Q: The target is a family I36 peptidase inhibitor from Streptomycetaceae: MRHRIATAAAVTLAASLAAVGLQGTAAHAADTYYCSTPLNLGQGISVDECIHLGGNGYWQPYLQIHNGWITVLGLSNDKQWINSGGVYNAYKPIPYTQAPPGTTTTIWGASTNWRNTCYVQGQAFVDFPGQAYQLNSPSVEVC

The starting minibinder is: MDLKEADHLSQMPKEEAIKELEEMGLKFLREEYEKNIESNLLIFEKDGYLYKFPIWKGRLFAKQAAKIKA

Predicted structure:
């Protein structure tokens, strides 16, 4: 009754969560990183949104800021989330961040196992001095 | 409608974006708040699908839109 009850509970939870989103113990590659093509903002500055698939069945969007400019870049009023099948979840505001010159700065979103479909995508909303940018990671399969 | 068909409307002011999306055959239903992105969505319908377009600072964010079966 033992081990199969735990396995059945996991399967039952997956079936139960089909109506509200599934928690992933899905078979996906461990510690795999998927990034969009960087968006060039000029002045040696570029940004990309990524999603990390962890070996523990969780995934996490993250923003990369490639600062090739000669001064620190400040970020405020930014945010990240997960989109799965047209449903948004795992929202996290991006804290005030300073990106030093000559570096790549990584800003992690919320770690989650939530999904609405077998595809998850990191999305970010970034405000860089008066300009708003829409950043999307690749949509990746997690089932 | 393929969502990429609306990509050129990104950053368009809200009222203008609604007009353009309706000219593309979408029926505007409502604007509603989406807490999971802390932004309003413009909701449209066409052929049994809902189309959700985020608005930020009064402008359409078409590249983060969603299409979902109604």
């Amino acid at each position: 009754m033992r081990h199969r009850i735990a396995t059945a509970a996991a399967v039952t939870l997956a079936a139960s969560l089909a109506a509200v989103g599934l928690q992933g113990t899905a078979a996906h590659a461990a510690d795999t990183y998927y990034c969009s093509t960087p968006l060039n903002l000029g002045q040696g500055i570029s940004v990309d949104e990524c999603i990390h698939l962890g070996g523990n069945g969780y995934w996490q969007p993250y923003l990369q800021i490639h600062n090739g400019w000669i001064t620190v870049l400040g970020l405020s009023n930014d945010k990240q989330w997960i989109n799965s099948g047209g449903v948004y979840n795992a929202y996290k505001p991006i804290p005030y961040t300073q990106a030093p010159p000559g570096t790549t700065t990584t800003i992690w979103g919320a770690s989650t196992n939530w999904r609405n479909t077998c595809y998850v995508q990191g999305q970010a909303f970034v405000d860089f001095p008066g300009q708003a940018y829409q950043l999307n990671s690749p949509s990746v399969e997690v089932c | 409608m393929d969502l990429k068909e609306a990509d050129h409307l990104s950053q368009m002011p809200k009222e203008e974006a609604i007009k353009e999306l309706e000219e593309m055959g979408l029926k505007f239903l409502r604007e509603e708040y989406e807490k999971n992105i802390e932004s309003n969505l413009l909701i449209f319908e066409k052929d049994g699908y809902l189309y959700k377009f985020p608005i930020w600072k009064g402008r359409l964010f078409a590249k983060q839109a969603a299409k979902i079966k109604a």

A: All structures and binding outcomes here are computer predictions, not measurements.

Q: Does Lys46Ala/Trp56Phe in the binder bring about stronger binding?

A: Yes, binding is predicted to strengthen, making this the current lead. Strand position 46 has no steady contact either way. In a loop, Trp56 lay against target Phe125, Asp127 and Ala132; the smaller Phe56 meets Lys79, Trp81 and Phe125, while binder Lys57 settles against target Phe125 and Asp127. The new ring may fit better, though neither mutation is tested alone.

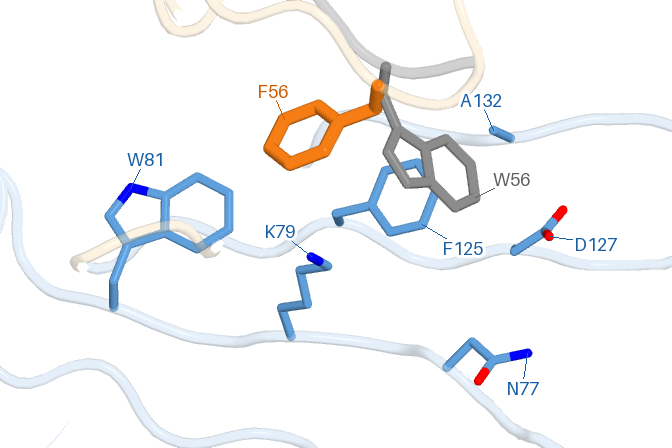
Trp56Phe near target Lys79, Trp81 and Phe125, with the old side chain gray, the new one orange and target residues blue. These views use one predicted model apiece and draw its polar contacts as dashes; the text counts only contacts that most of the models share.

Q: What is the expected outcome of Phe61Met/Gln64Gly?

A: Probably improved binding, so both loop mutations are kept. Flexible Met61 retains the contacts with target Phe125, Ala132 and Gln134 and adds Tyr133. Gly64 gives up glutamine's hydrogen bonds to target Tyr88, Ala124, Leu135 and Asn136. Elsewhere, binder Ser39 and Lys52 gain hydrogen bonds to target Lys79 and Gly86, respectively, so the interface may benefit from resettling.

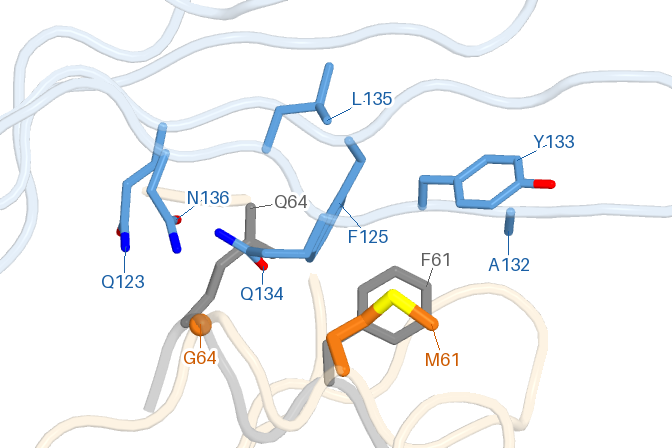
Phe61Met/Gln64Gly beside target Phe125, Tyr133, Gln134 and Asn136.

Q: Does Glu34Val/Lys57Glu improve complementarity?

A: No, predicted binding is far worse, with no reliable placement of the binder. Strand residue Glu34 rested on target Tyr88, and loop residue Lys57 formed a salt bridge with target Asp127. Reversing that charge plausibly causes repulsion, although Val34 may contribute.

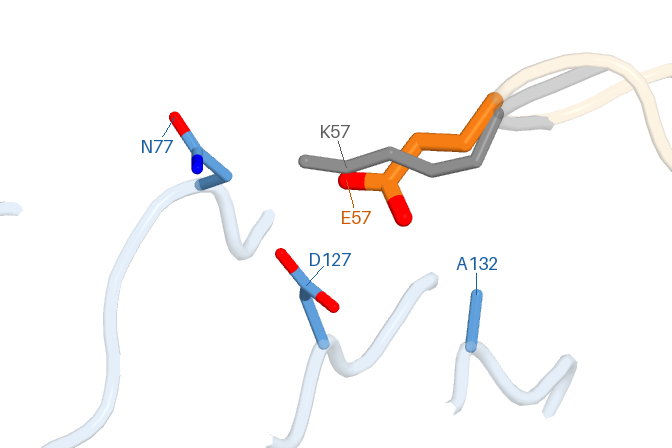
Lys57Glu near target Asp127 and Ala132, overlaid on the current lead's pose.

Q: Does Glu34Asp/Asn36Asp bind more strongly than the current lead?

A: No, modelled binding weakens. Both residues still touch target Tyr88, but loop position 36 loses its hydrogen bond to that residue's backbone. Asparagine's amide can donate a hydrogen bond and aspartate's carboxylate cannot, which may explain the decline.

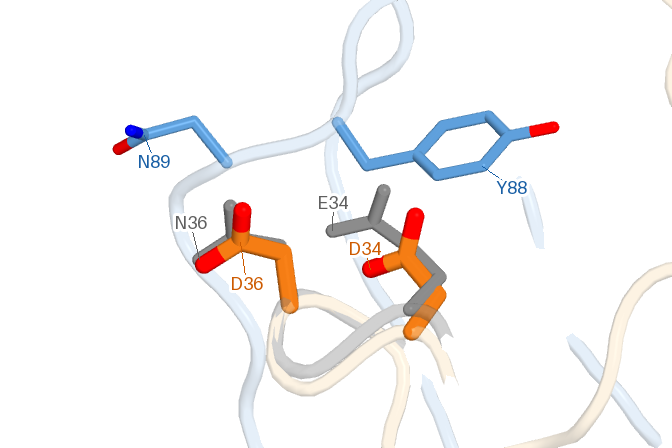
Glu34Asp/Asn36Asp beside target Tyr88 and Asn89.

Q: What is expected of Ile37Leu/Glu38Val/Lys52Val?

A: Probably greatly diminished binding, and the complex becomes uncertain. Loop residue Ile37 lay against target Trp81 and Tyr88. On the strands, Glu38 hydrogen-bonded to target Tyr91 and Lys52 to the backbone of target Gly86. Valine can make neither side-chain bond, and leucine reshapes the packing, so any of the three could be responsible.

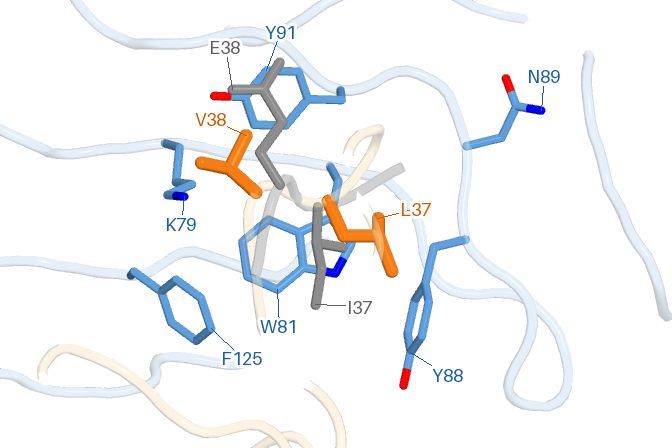
Ile37Leu/Glu38Val near target Lys79, Trp81, Tyr88 and Tyr91, overlaid on the current lead's pose.

Q: Does Ala66Gln make for a better fit?

A: Yes, predicted binding improves, and this becomes the current lead. On its strand, Ala66 only grazed target Gly86 and Tyr88. The longer, polar glutamine rests against Gly86 and hydrogen-bonds to Tyr88, apparently outweighing the loss of the Gly86 contacts made by binder Lys52 and Ile68.

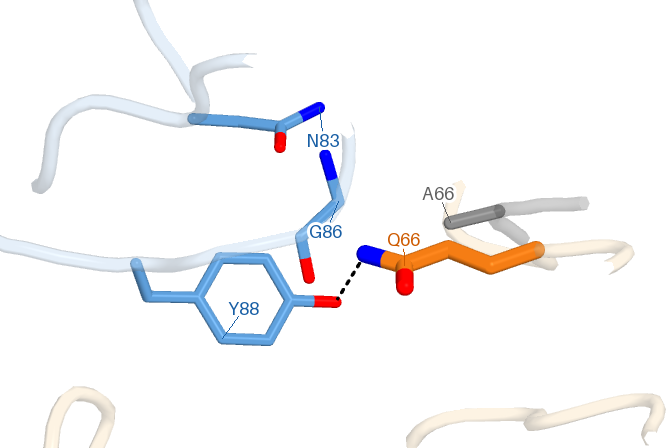
Ala66Gln beside target Gly86 and Tyr88.

Q: Does Asn40Asp/Leu41Phe/Lys52Arg strengthen binding?

A: Yes, stronger binding is predicted, and all three carry forward. None of these strand positions had a steady contact in the preceding lead. Now Phe41 lies against target Tyr88 and Arg52 brushes it, while Asp40 stays uninvolved. Binder Ile37 also trades target Phe125 for Tyr91. Aromatic packing is an appealing explanation, but its share is not isolated.

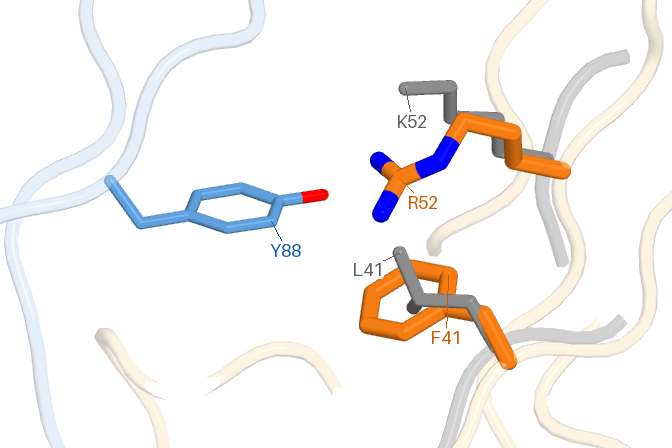
Leu41Phe/Lys52Arg around target Tyr88.

Q: What is the expected outcome of Gln11Lys/Phe56Tyr?

A: Probably much weaker binding, with no dependable pose. Loop residue Gln11 hydrogen-bonded to the backbone of target Ala132 and touched Tyr133. Phe56 by now sits against target Phe125, Val126, Asp127 and Ala132. Lysine may not reproduce the amide's bond, or tyrosine's hydroxyl may be hard to accommodate.

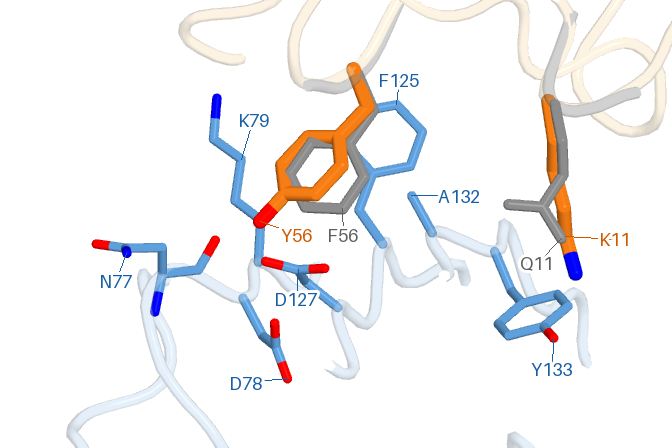
Gln11Lys/Phe56Tyr near target Phe125, Asp127, Ala132 and Tyr133, overlaid on the current lead's pose.

Q: Does Glu34Asn/Phe56Val improve complementarity?

A: No, computed binding worsens sharply, and the binder cannot be placed with confidence. Valine is probably too small to cover the patch around target Phe125 as the ring did. Asn34 also removes a charge beside target Tyr88, so the cause remains open.

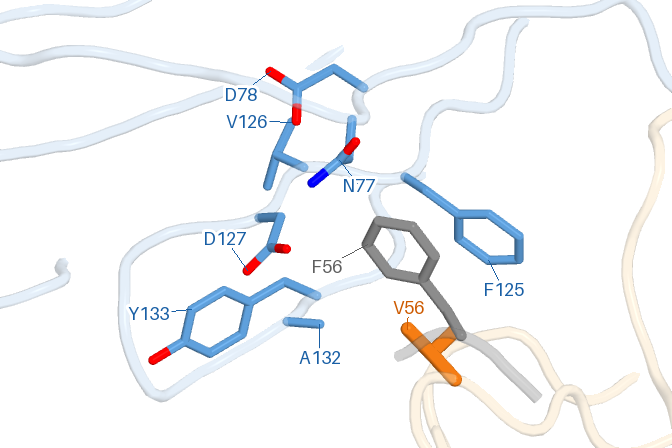
Phe56Val near target Phe125, Val126, Asp127 and Ala132.

Q: Does Arg52Ile/Met61Phe give stronger binding?

A: No, predicted binding falls steeply, leaving no trustworthy pose. Arg52 only skimmed target Tyr88, whereas Met61 fitted against target Phe125, Ala132, Tyr133 and Gln134. Phenylalanine occupied position 61 in the starting design, so it may clash only in the resettled interface, or isoleucine may suit position 52 poorly.

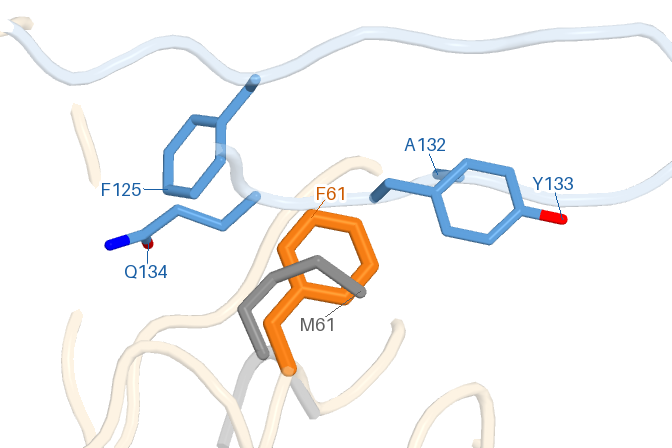
Met61Phe beside target Phe125, Ala132, Tyr133 and Gln134.

Q: What is expected of Lys63Ala?

A: Probably little change in binding, and the current lead stays. This loop residue hydrogen-bonds to target Asn136 through its backbone, which alanine does too, while also touching target Gln134. The lysine side chain appears dispensable.

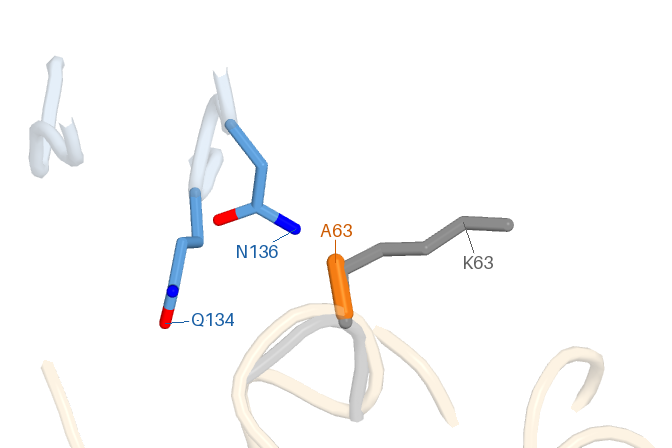
Lys63Ala beside target Gln134 and Asn136.

Q: Does Phe56Leu/Lys63Met fit the target better?

A: No, modelled binding is far worse. Leu56 keeps target Phe125 and Ala132 but loses Val126 and Asp127, and binder Gln11 slips off target Tyr133. Met63 preserves the backbone bond to target Asn136. Since position 63 tolerates alanine, losing the broad ring at 56 is the likelier cause.

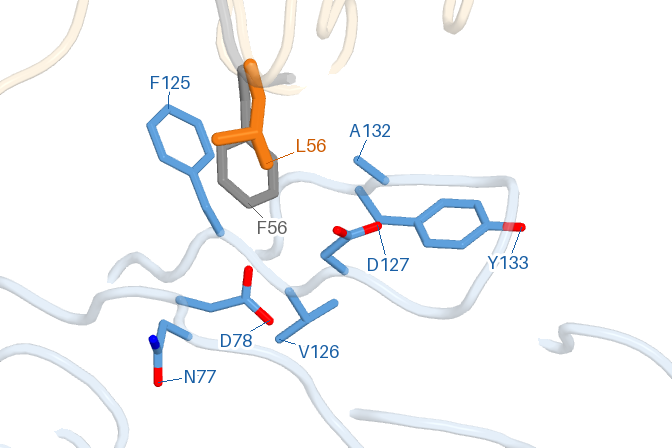
Phe56Leu near target Phe125, Val126, Asp127 and Ala132.

Q: Does Ser39Glu/Lys57Phe bring stronger binding?

A: No, predicted binding is much weaker, and the arrangement is uncertain. Strand residue Ser39 hydrogen-bonded to target Lys79; glutamate offers a complementary charge but may be too long. Phe57 cannot form the salt bridge with target Asp127. Both variants that remove Lys57 fare badly, though each carries another mutation.

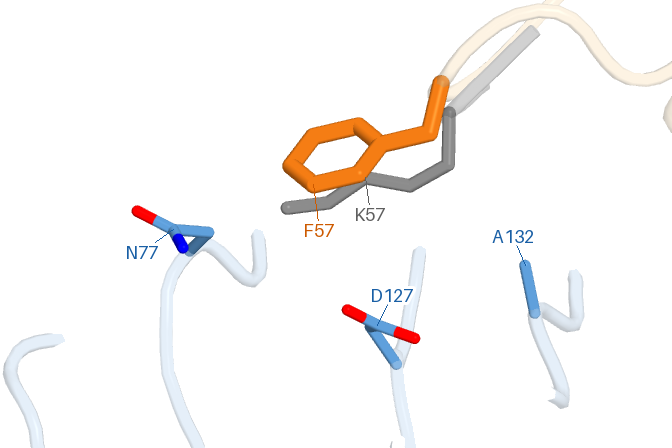
Lys57Phe near target Asp127 and Ala132, overlaid on the current lead's pose.

Q: What is the expected outcome of Glu34Asp alone?

A: Probably about the same binding, so Glu34 stays. The shorter acid still rests on target Tyr88. This points to Asn36Asp as the costly half of the earlier pair, although that pair was made in a different lead.

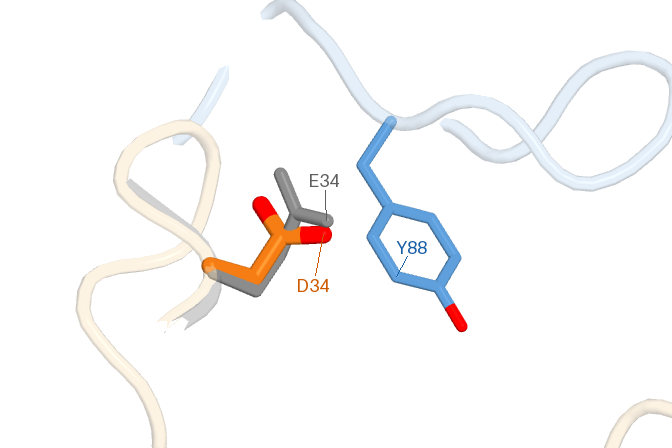
Glu34Asp beside target Tyr88.

Q: Does Arg52Asn improve complementarity?

A: No, predicted binding worsens. Asparagine loses arginine's light touch on target Tyr88, while binder Gln66 regains packing against target Gly86. Such small shifts hardly explain the result; length or positive charge at 52 may matter.

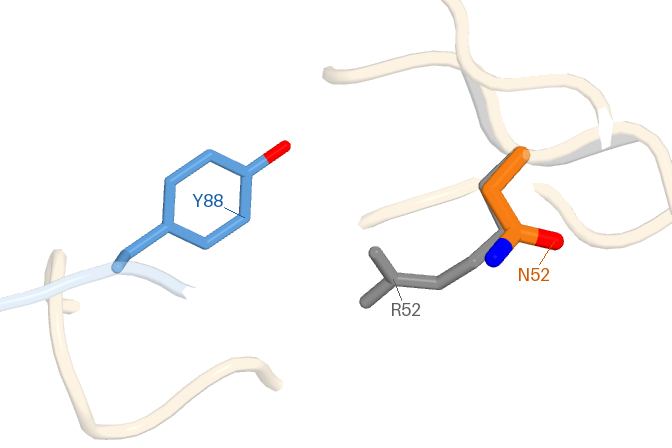
Arg52Asn near target Tyr88.

Q: Does Ile37Val/Met61Leu strengthen binding?

A: No, computed binding weakens greatly. The shorter Val37 keeps target Lys79, Trp81 and Tyr88 but exchanges Tyr91 for Phe125. Leu61 touches the same residues as methionine, and binder Gln11 loses target Tyr133. The contacts change little for so large a drop, so exact side-chain shape may count at either position.

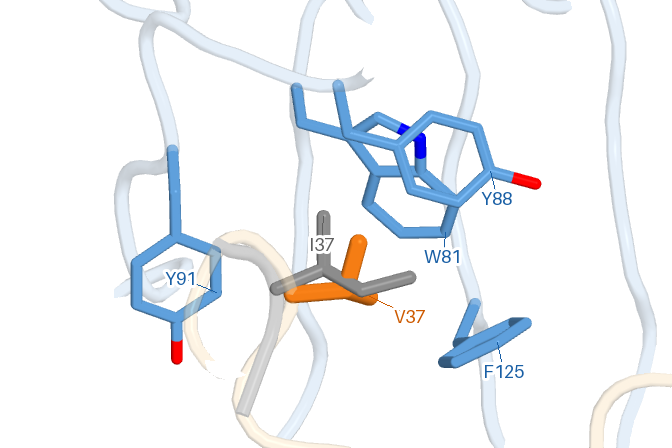
Ile37Val among target Trp81, Tyr88, Tyr91 and Phe125.

Q: Which design comes out best overall?

A: The one carrying Asn40Asp/Leu41Phe/Lys46Ala/Lys52Arg/Trp56Phe/Phe61Met/Gln64Gly/Ala66Gln. Its interface is confidently modelled, and it is predicted to bind far better than the start.

Its sequence is: MDLKEADHLSQMPKEEAIKELEEMGLKFLREEYEKNIESDFLIFEADGYLYRFPIFKGRLMAKGAQKIKA

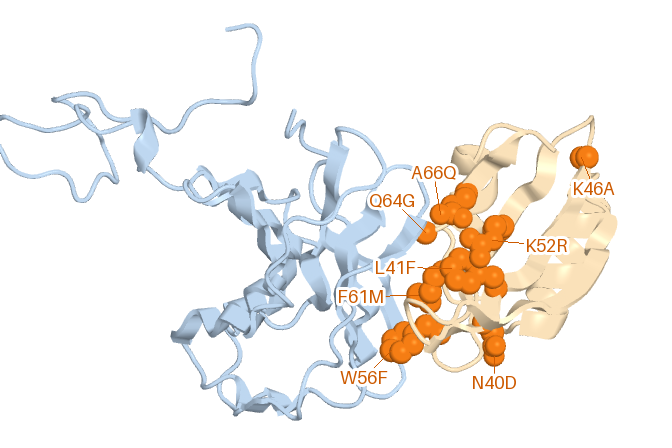
The final complex, with the target pale blue, the binder pale orange and side chains that differ from the start as orange spheres.

Q: What does this target want from a binder?

A: The predictions favor covering two patches, though many preferences rest on combined mutations. Around target Trp81, Tyr88 and Tyr91, they favor hydrophobic Ile37 and aromatic Phe41, flanked by the hydrogen-bonding amides Asn36 and Gln66 and a long, basic residue at 52. Binder Ser39 and the backbone of Ile37 and Glu38 hold target Lys79.

Around target Phe125 and Ala132, they favor a phenyl ring at 56, flexible methionine at 61, Gln11 bonding to the target's backbone, and positive Lys57 facing target Asp127. Binder positions 63 and 64 reach target Asn136 and Gln134 through their backbone, so small residues suffice. Position 34 accepts either acid.

The predictions argue against an acid at 36, losing the charge at 57, shortening 52, and replacing Phe56 with an aliphatic residue. Even conservative swaps at 37, 56 and 61 appear in variants predicted to bind far worse.